The target is a glutathione S-transferase from Oceanospirillales.

Target sequence: MKLYSARRAPSPRRTLMLLAEKDLQLDIIYLDLADGENLRPPFIQHNPMAKVPLLQLDDGSYLSEAAVINRYLDEYSGSPLLTGVDAASRARIDMWDRRVEFGFMLPVAHCFQHTSGYFADRMTPVPAYGEVAGQQARDFLAILQQQLQHHEYVAGDAFSVADITAVCALDFARVVKIKAGEEHPAIHAWYQRMQQRPSYSVEY

Starting minibinder sequence: MRRSRAARLRLLAALKAFLEDFADDDDLPPEFAELLAIANNLDDDDEDTFDIMRNILDQFLDWLLSDDRRRRR

The predicted pose of the binder on its target:
């Protein structure tokens, strides 16, 4: 199996952290996103969404979406499972993983894309939308704070892929000056625990 | 055009804003003053300027997202 990634990209980091947590090693191919390698053949032929991460399976087929790839790799490598062990835990972890991805990580990415000009050679930034997305991301921090006041981890009492998504998104949020403040002490305590995991320091 | 003058001006403004917000930080990388000086002297009429500005922003983002910087408050 081969993983297509890009340097400093937050979504592939989700998969790199999972690999480290599972002690699973794959060949990693780094794309040059600045040069637009993701927008050209052969890559665009394997993922029409033009995004990383992308996993090539042993049969030569492809899976995209970090959440999908992480579920596949979690089940592939076996215990300890980070995507849940039964219907209830799988649903709860997936619910929080999607809440964080759609409610925080994606708004952060939109804020960056639309306010920074980094991708202005391949899209048209809309700064007012970027500001709206940034505010949606900041508002989500209260939801995350409330959850972590009552639970040790994002999806409950065990470490899961939802924590991986949240820590990757929080680190990336720095590029648009979005971070937990003094009103978010549970986020800070949880973030320090995430930083103590060896997977947090995986090179990406 | 994706590399239009408007795109170059937007990227330049974002680059300067990122660098200025960190100008008084005590643990800046040694090359920070050089990156800021380059950003302040770029010619926004040159199409190559977009790629130069993006490379500078990449270096700053690499610093901002480094393991050492992420562990700081």
């Amino acid at each position: 199996m081969k993983l297509y990634s890009a340097r400093r990209a937050p979504s592939p980091r989700r998969t790199l952290m999972l690999l480290a947590e599972k002690d699973l090693q794959l060949d990693i191919i780094y794309l040059d996103l600045a040069d637009g390698e993701n927008l050209r053949p052969p890559f665009i032929q394997h993922n029409p969404m033009a995004k990383v991460p992308l996993l090539q399976l042993d049969d030569g087929s492809y899976l995209s979406e970090a959440a999908v790839i992480n579920r596949y790799l979690d089940e592939y490598s076996g215990s300890p499972l980070l995507t849940g062990v039964d219907a209830a835990s799988r649903a709860r972890i997936d619910m929080w993983d999607r809440r964080v991805e759609f409610g925080f990580m994606l708004p952060v990415a939109h804020c960056f894309q639309h306010t920074s000009g980094y991708f202005a050679d391949r899209m048209t930034p809309v700064p007012a939308y970027g500001e709206v997305a940034g505010q949606q991301a900041r508002d989500f921090l209260a939801i995350l704070q409330q959850q972590l006041q009552h639970h040790e981890y994002v999806a409950g009492d065990a470490f899961s892929v939802a924590d991986i998504t949240a820590v990757c998104a929080l680190d990336f949020a720095r590029v648009v000056k979005i971070k937990a403040g003094e009103e978010h002490p549970a986020i800070h305590a949880w973030y320090q625990r995430m930083q103590q995991r060896p997977s947090y320091s995986v090179e990406y | 055009m994706r590399r239009s003058r408007a795109a170059r001006l937007r990227l330049l403004a974002a680059l300067k804003a990122f660098l200025e917000d960190f100008a008084d930080d005590d643990d800046l990388p040694p090359e920070f003053a050089e990156l800021l000086a380059i950003a302040n002297n770029l010619d926004d009429d040159d199409e190559d300027t977009f790629d130069i500005m993006r490379n500078i922003l990449d270096q700053f983002l690499d610093w901002l997202l480094s393991d050492d910087r992420r562990r700081r408050r």

All structures and binding effects described here are predicted by computation, not measured.

The predicted binding call for R10D is essentially no change. The binder's Arg10, in helix 1, only grazes target Pro125, and aspartate makes no lasting contact, so the charge reversal probably has little to disturb. The starting design remains the parent sequence.

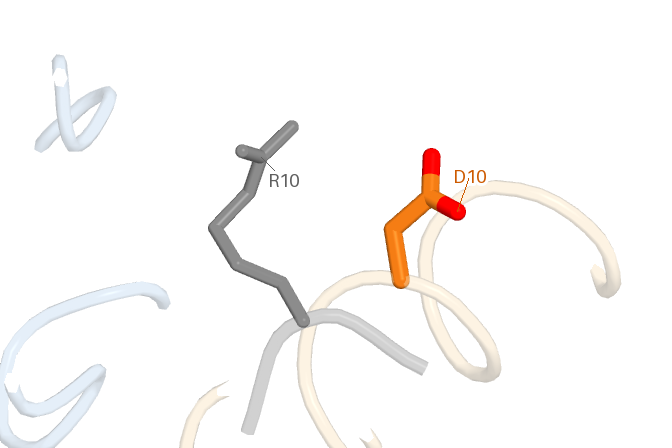
R10D, with no target residue near enough to draw; close-ups show old side chains in gray, new ones in orange and target residues in blue. Here and below, any dashes link polar atoms that lie close in one sampled model; only those that persist from model to model count as bonds in the text.

Computed for R2Q, D58I, S66W and R71H together: weaker binding. In the parent sequence, binder Arg2 rests against target Asp121, Asp58 hydrogen-bonds to target Tyr118, and Arg71 to target Gln195 and Ser201, while Ser66 has no stable partner. The variant cannot be placed reliably on the target, so its contacts offer no explanation, and it is dropped.

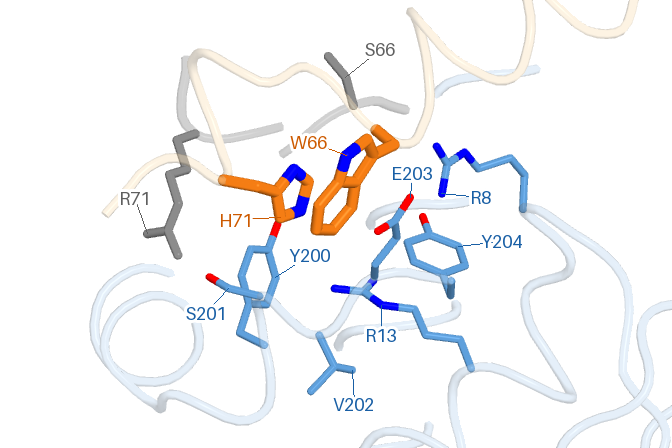
S66W and R71H, with target residues including Arg8, Tyr200 and Ser201.

Given A7L, F18L and D67P, the model expects diminished binding. In helix 1, Leu18 touches target Lys177 instead of Ser116 and Val175, and Leu7 finds no partner. In helix 4, Pro67 gives up a hydrogen bond to target Ser201, and nearby binder residues lose contacts with the target's Arg174 and Tyr200. The lost ring and the helix-disrupting proline are both plausible causes, and none of the mutations is kept.

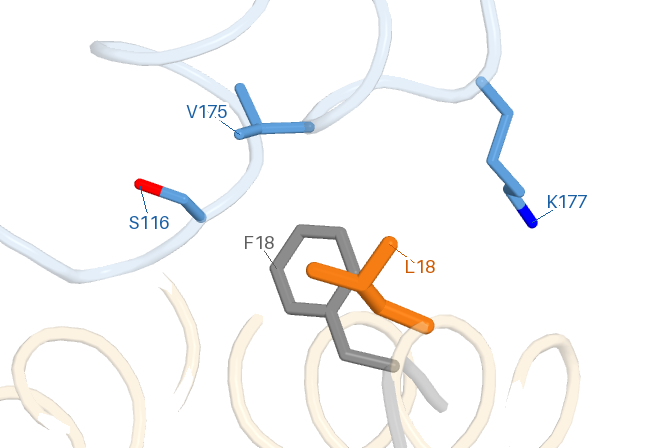
F18L, with target Ser116, Val175 and Lys177.

Benchmarked against the parent sequence, the F18Y variant ranks higher for predicted binding. The binder's ring still lies against target Ser116 and Val175, and the residue now also hydrogen-bonds to the Val175 backbone. Tyrosine's hydroxyl probably explains the gain, adding a polar anchor without sacrificing the ring. This variant becomes the parent sequence.

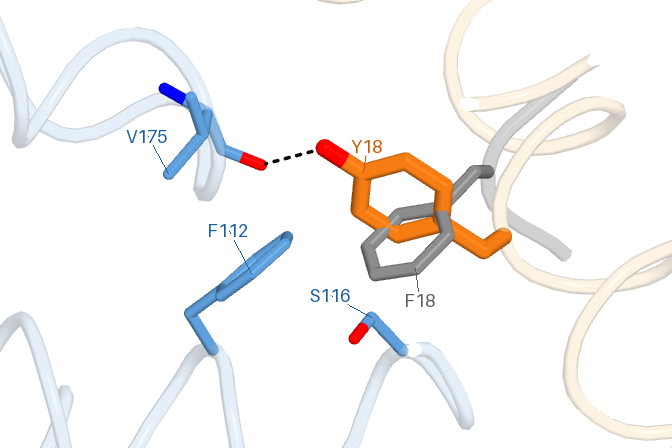
F18Y, with target Phe112, Ser116 and Val175.

From what the model says, combining L11F, A33S, N41R and R73Q likely enhances binding. Binder Leu11 leaned on target Ala120, whereas Phe11 spreads across Gly117, Tyr118 and Ala120, a loop whose small residues can let a flat ring come close. Positions 33 and 41, in helix 2, stay out of contact, and Gln73 in the tail only brushes the target. Phe11 is the most visible change, though this variant cannot apportion credit. All four mutations are carried forward.

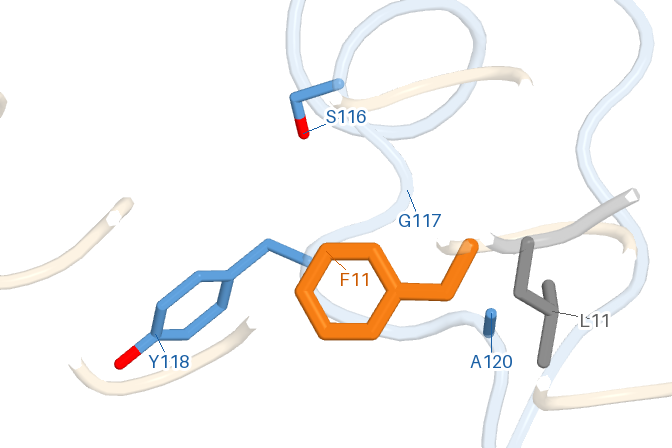
L11F, with target Ser116, Gly117, Tyr118 and Ala120.

The modelled interaction of the variant carrying F11S, N40Q and D58V loses strength against the parent sequence. Binder Ser11 hardly reaches the loop that phenylalanine covered. In helix 3, valine cannot reproduce Asp58's salt bridge to target Arg8 or its hydrogen bond to target Tyr118. Position 40 is uninvolved either way. Either contact loss could matter, and the variant is set aside.

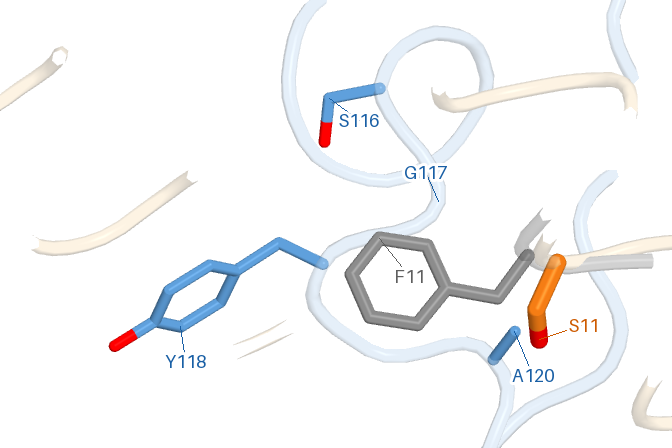
F11S, with target Ser116, Gly117, Tyr118 and Ala120.

The predicted call for L15I is a loss. Binder Leu15 skims target Ser116, while isoleucine settles against Gly117. However, the binder's Tyr18 and Leu57 lose their packing against target Val175 and Ser116, respectively. Isoleucine branches close to the backbone and may nudge helix 1 out of its fit, so an added contact need not be a net benefit. Leu15 stays.

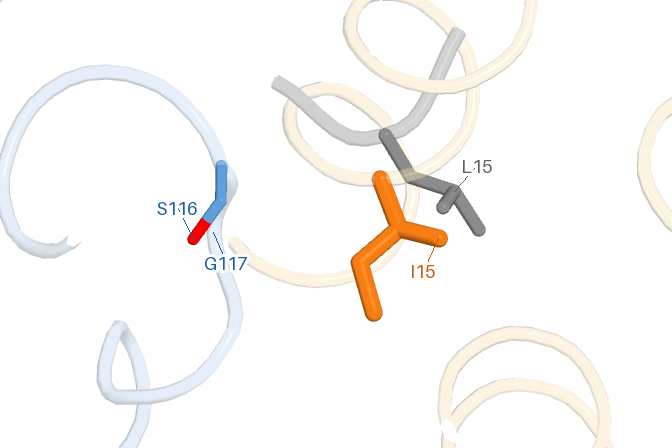
L15I, with target Ser116 and Gly117.

Computed for F11S alone: weaker binding. Serine makes only glancing contact with target Gly117, Ala120 and Asp121, and no longer reaches Tyr118. With no other mutation involved, this supports the inference that binder position 11 needs enough nonpolar surface to cover the loop. Phe11 is retained.

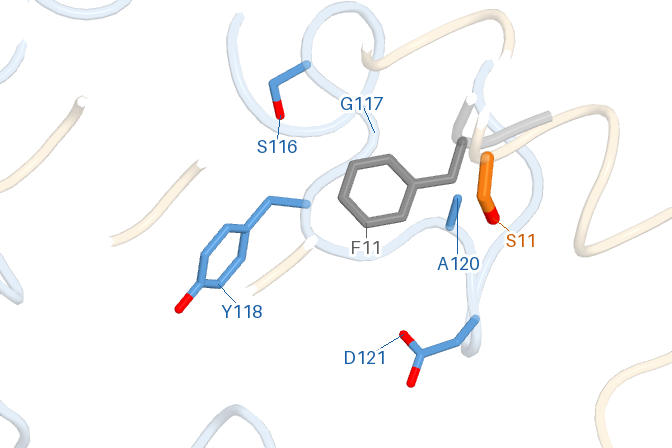
F11S, with target Ser116, Gly117, Tyr118, Ala120 and Asp121.

Given F11Y, E20R, D68E and R69G, binding is expected to diminish. Binder Tyr11 keeps target Ala120 but trades Gly117 and Tyr118 for Pro125, suggesting that the hydroxyl displaces the ring. Positions 20 and 68 make no lasting contact, and Gly69 gains a backbone hydrogen bond to target Arg174. The binder's Asp58 also loses its salt bridge to target Arg8. The cause is not isolated, and the parent sequence stands.

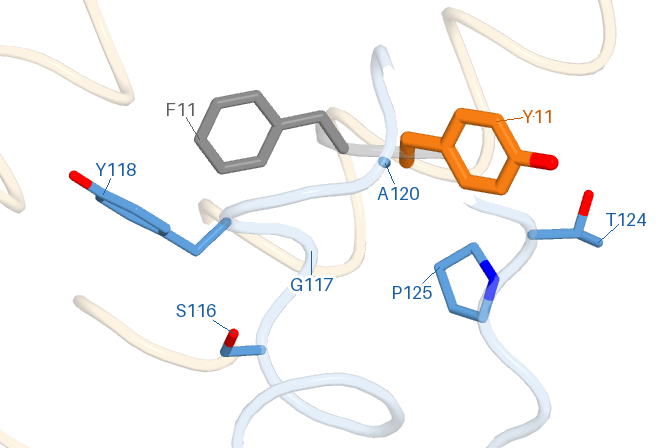
F11Y, with target residues including Gly117, Tyr118, Ala120 and Pro125.

Benchmarked against the parent sequence, the variant with R10K, L65N and R71Y ranks far lower for predicted binding. Binder Arg10 hydrogen-bonds to the target's Ala120 backbone in the parent sequence, and lysine loses that bond. Polar Asn65 abandons leucine's contacts with target Arg8, Phe172 and Val175. Tyr71 still lies against target Tyr200 but lacks arginine's hydrogen bonds to Gln195 and Ser201. Damage at several separate sites may explain the size of the drop, and nothing is kept.

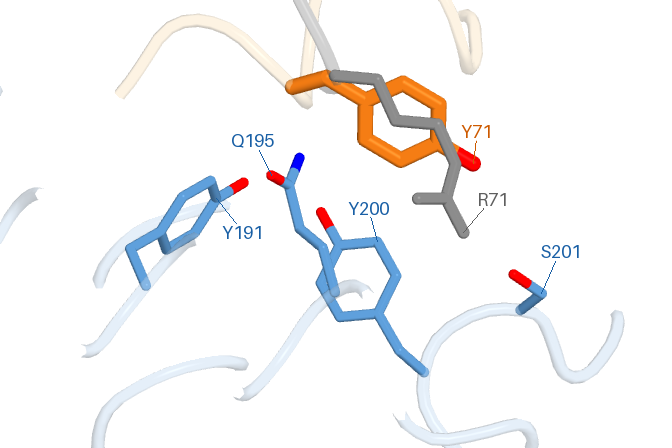
R71Y, with target Tyr191, Gln195, Tyr200 and Ser201.

From what the model says, Y18R likely diminishes binding sharply. Arginine hydrogen-bonds to target Thr115, but forfeits tyrosine's packing against Ser116 and Val175 and its bond to the Val175 backbone. A flexible, charged side chain seems a poor substitute for a ring on this partly nonpolar surface, especially near the target's positive Lys177. The binder keeps Tyr18.

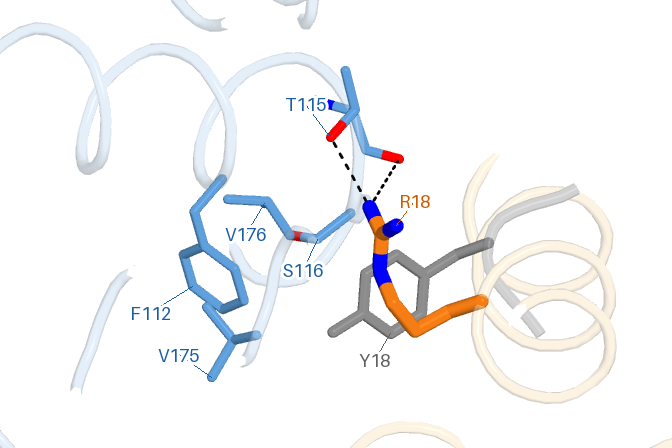
Y18R, with target Phe112, Thr115, Ser116, Val175 and Val176.

The modelled interaction of the Q73S variant keeps about the strength of the parent sequence. Where glutamine touches the target only lightly, the binder's terminal serine hydrogen-bonds to target Arg174. Binder Arg70 also gains a backbone bond to that arginine, while Leu64 loses one. These exchanges may roughly cancel, and Gln73 stays.

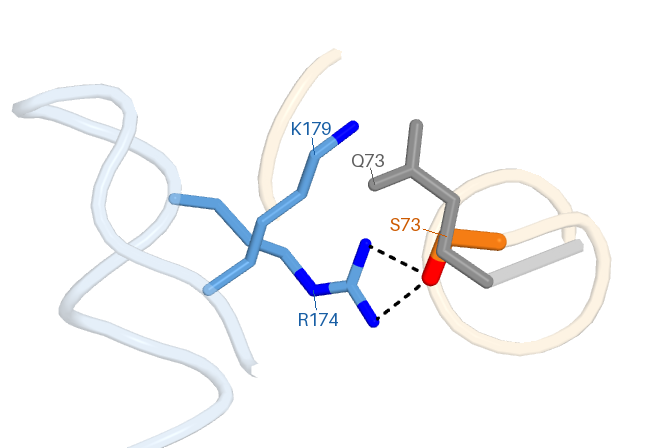
Q73S, with target Arg174 and Lys179.

The predicted call for F11I, F50Y, L57K and D67Y together is a large loss. Binder Ile11 retains only target Ala120, Tyr50 nearly lets go of target Asp121, and Tyr67 finds no partner. Lys57 hydrogen-bonds to the target's Ser116 backbone but puts a charge where leucine lay against Tyr118, and binder Arg54 loses its hold on that tyrosine. The combined disturbance around this loop probably outweighs the new bonds. The variant is discarded.

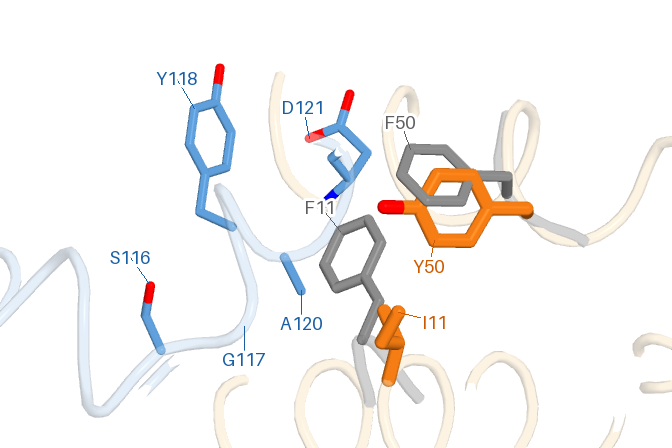
F11I and F50Y, with target Ser116, Gly117, Tyr118, Ala120 and Asp121.

Computed for F11Q, A14L, L65M and D67F: weaker binding, although each new side chain touches the target. Binder Leu14 meets target Thr115, Gly117 and Pro125, Met65 trades target Arg8 for Asp171, and Phe67 rests on target Tyr200. Gln11 hydrogen-bonds to the target's Gly117 backbone but misses Tyr118. Losing the ring at position 11 may outweigh the additions, though the contacts do not settle this. The parent sequence is unchanged.

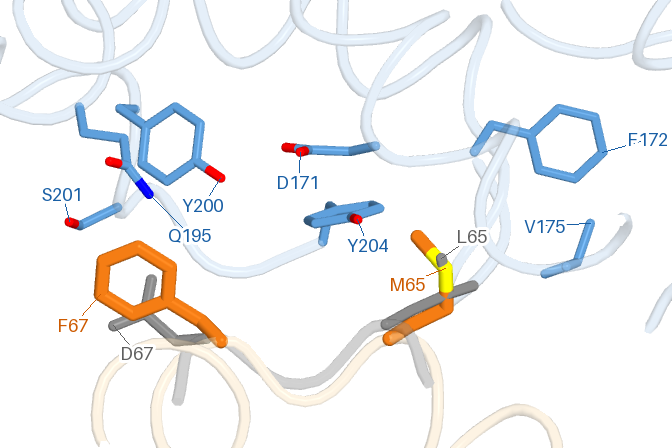
L65M and D67F, with target residues including Asp171, Phe172, Val175 and Tyr200.

Given Y18F, D25Q and D58V, the model expects greatly diminished binding. Binder Phe18 loses the hydrogen bond to the target's Val175 backbone, Gln25 loses a salt bridge to target Lys177, and Val58 loses the polar links to target Arg8 and Tyr118. Each mutation removes a polar anchor, and their costs probably add up. None is adopted.

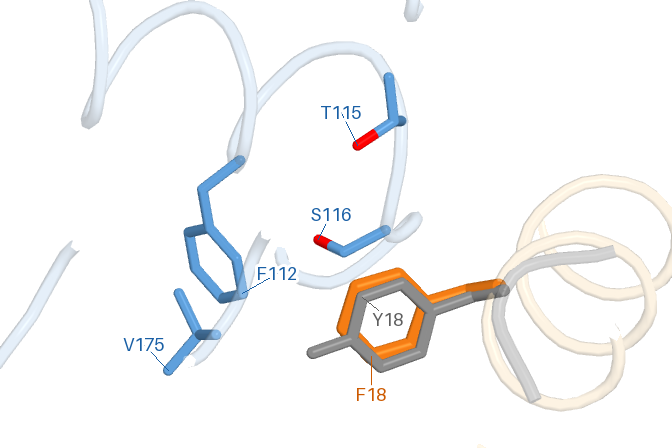
Y18F, with target Phe112, Thr115, Ser116 and Val175.

Benchmarked against the parent sequence, the variant with A7K, D67E and R69K ranks about equally for predicted binding. The longer binder Lys7 and Glu67 reach hydrogen bonds with the target's Asp121 backbone and Ser201, respectively, while Lys69, like arginine, merely grazes target Arg174. Binder Arg54 and Leu57 lose contacts elsewhere, which may offset these gains. The mutations are not carried forward.

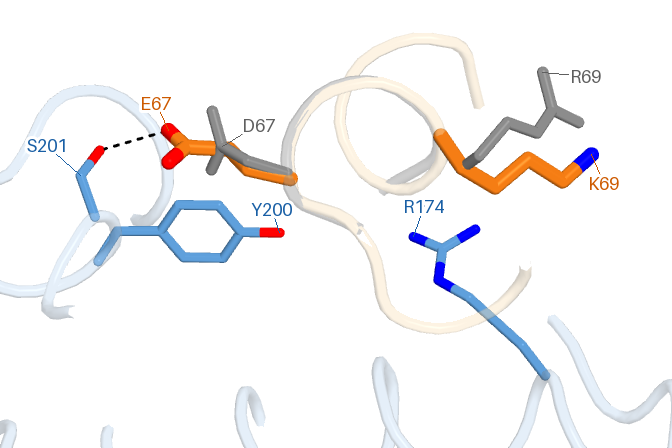
D67E and R69K, with target Arg174, Tyr200 and Ser201.

From what the model says, R3Y, L64Y and R69G together likely enhance binding. Binder Tyr3 rests against target Asp121, where arginine had no stable contact. Tyr64 gives up leucine's contact with target Val175 and its backbone bond to Arg174, and instead lies against that arginine, a favorable kind of partner for an aromatic ring. Gly69 makes no lasting contact but removes a positive charge near Arg174. No mutation can be credited alone, and all three enter the parent sequence.

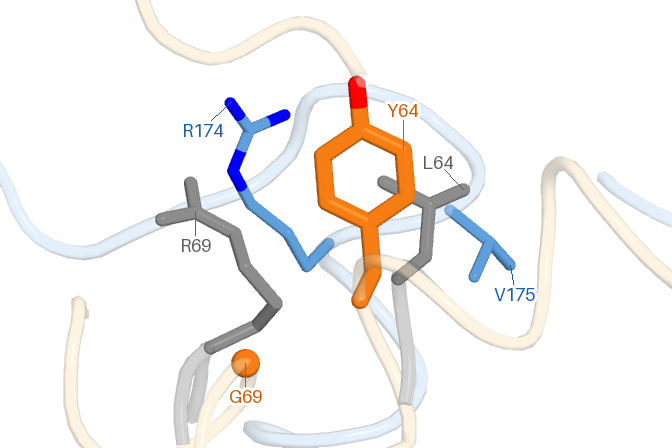
L64Y and R69G, with target Arg174 and Val175.

The modelled interaction of the variant carrying F11S, L15I and D68E loses much strength against the parent sequence. Binder Ser11 again leaves the target loop largely uncovered, Ile15 moves against target Gly117, and position 68 remains out of contact. Binder Arg10 also loses its hold on target Ala120 and Thr124. F11S and L15I each lowered predicted binding alone, so they probably account for much of the drop, and the variant is rejected.

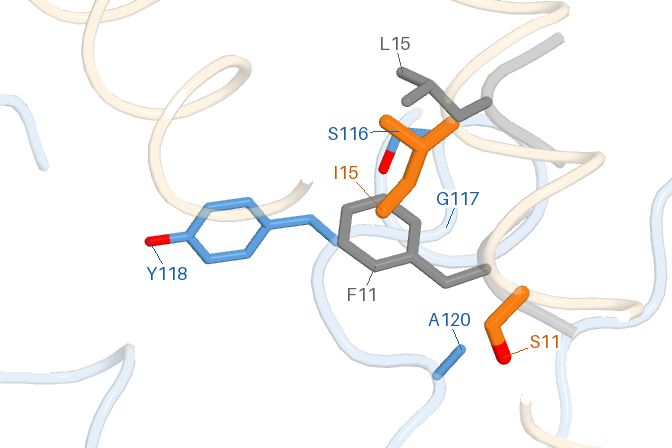
F11S and L15I, with target Ser116, Gly117, Tyr118 and Ala120.

The best design overall carries R3Y, L11F, F18Y, A33S, N41R, L64Y, R69G and R73Q. It is predicted to bind far better than the starting design, with a confidently modelled interface.

Final sequence: MRYSRAARLRFLAALKAYLEDFADDDDLPPEFSELLAIANRLDDDDEDTFDIMRNILDQFLDWYLSDDGRRRQ

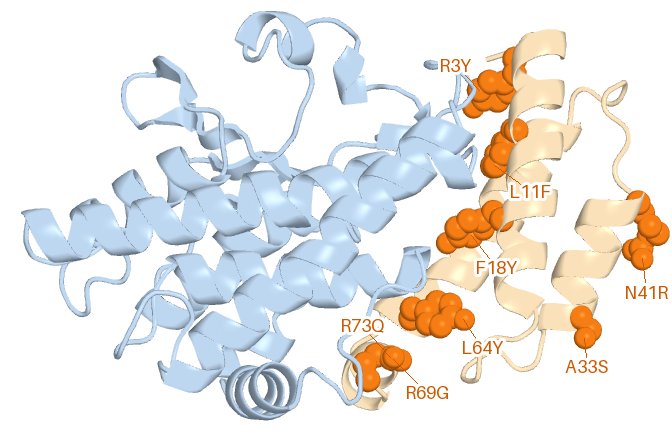
The final complex, with the target in pale blue, the binder in pale orange and side chains that differ from the start as orange spheres.

For this target, the predictions most clearly favor two aromatic residues on binder helix 1: phenylalanine at 11, covering target Gly117, Tyr118 and Ala120, and tyrosine at 18, lying against target Ser116 and hydrogen-bonding to the Val175 backbone. Single mutations support both, and also favor leucine over isoleucine at 15.

The remaining preferences rest on combined mutations or modelled contacts. Binder helix 3 presents leucines at 57, 61 and 65 to a surface that includes target Phe112, Tyr118, Phe172 and Val175, with Tyr64 against target Arg174. Around them, binder Arg54 pairs with target Asp121, Asp58 bonds to target Tyr118, and Asp62 pairs with target Arg8. Binder aspartates at 21 and 24 to 26 complement the target's Arg174, Lys177 and Lys179, while binder Arg70 and Arg71 hold the region of target Asp171, Gln195, Tyr200 and Ser201.

The predictions discourage serine at binder position 11 and arginine at 18 and, less directly, polar replacements for the helix 3 leucines or nonpolar ones for Asp58. They give little reason to trade those established contacts for extra hydrogen bonds at the edge of the interface.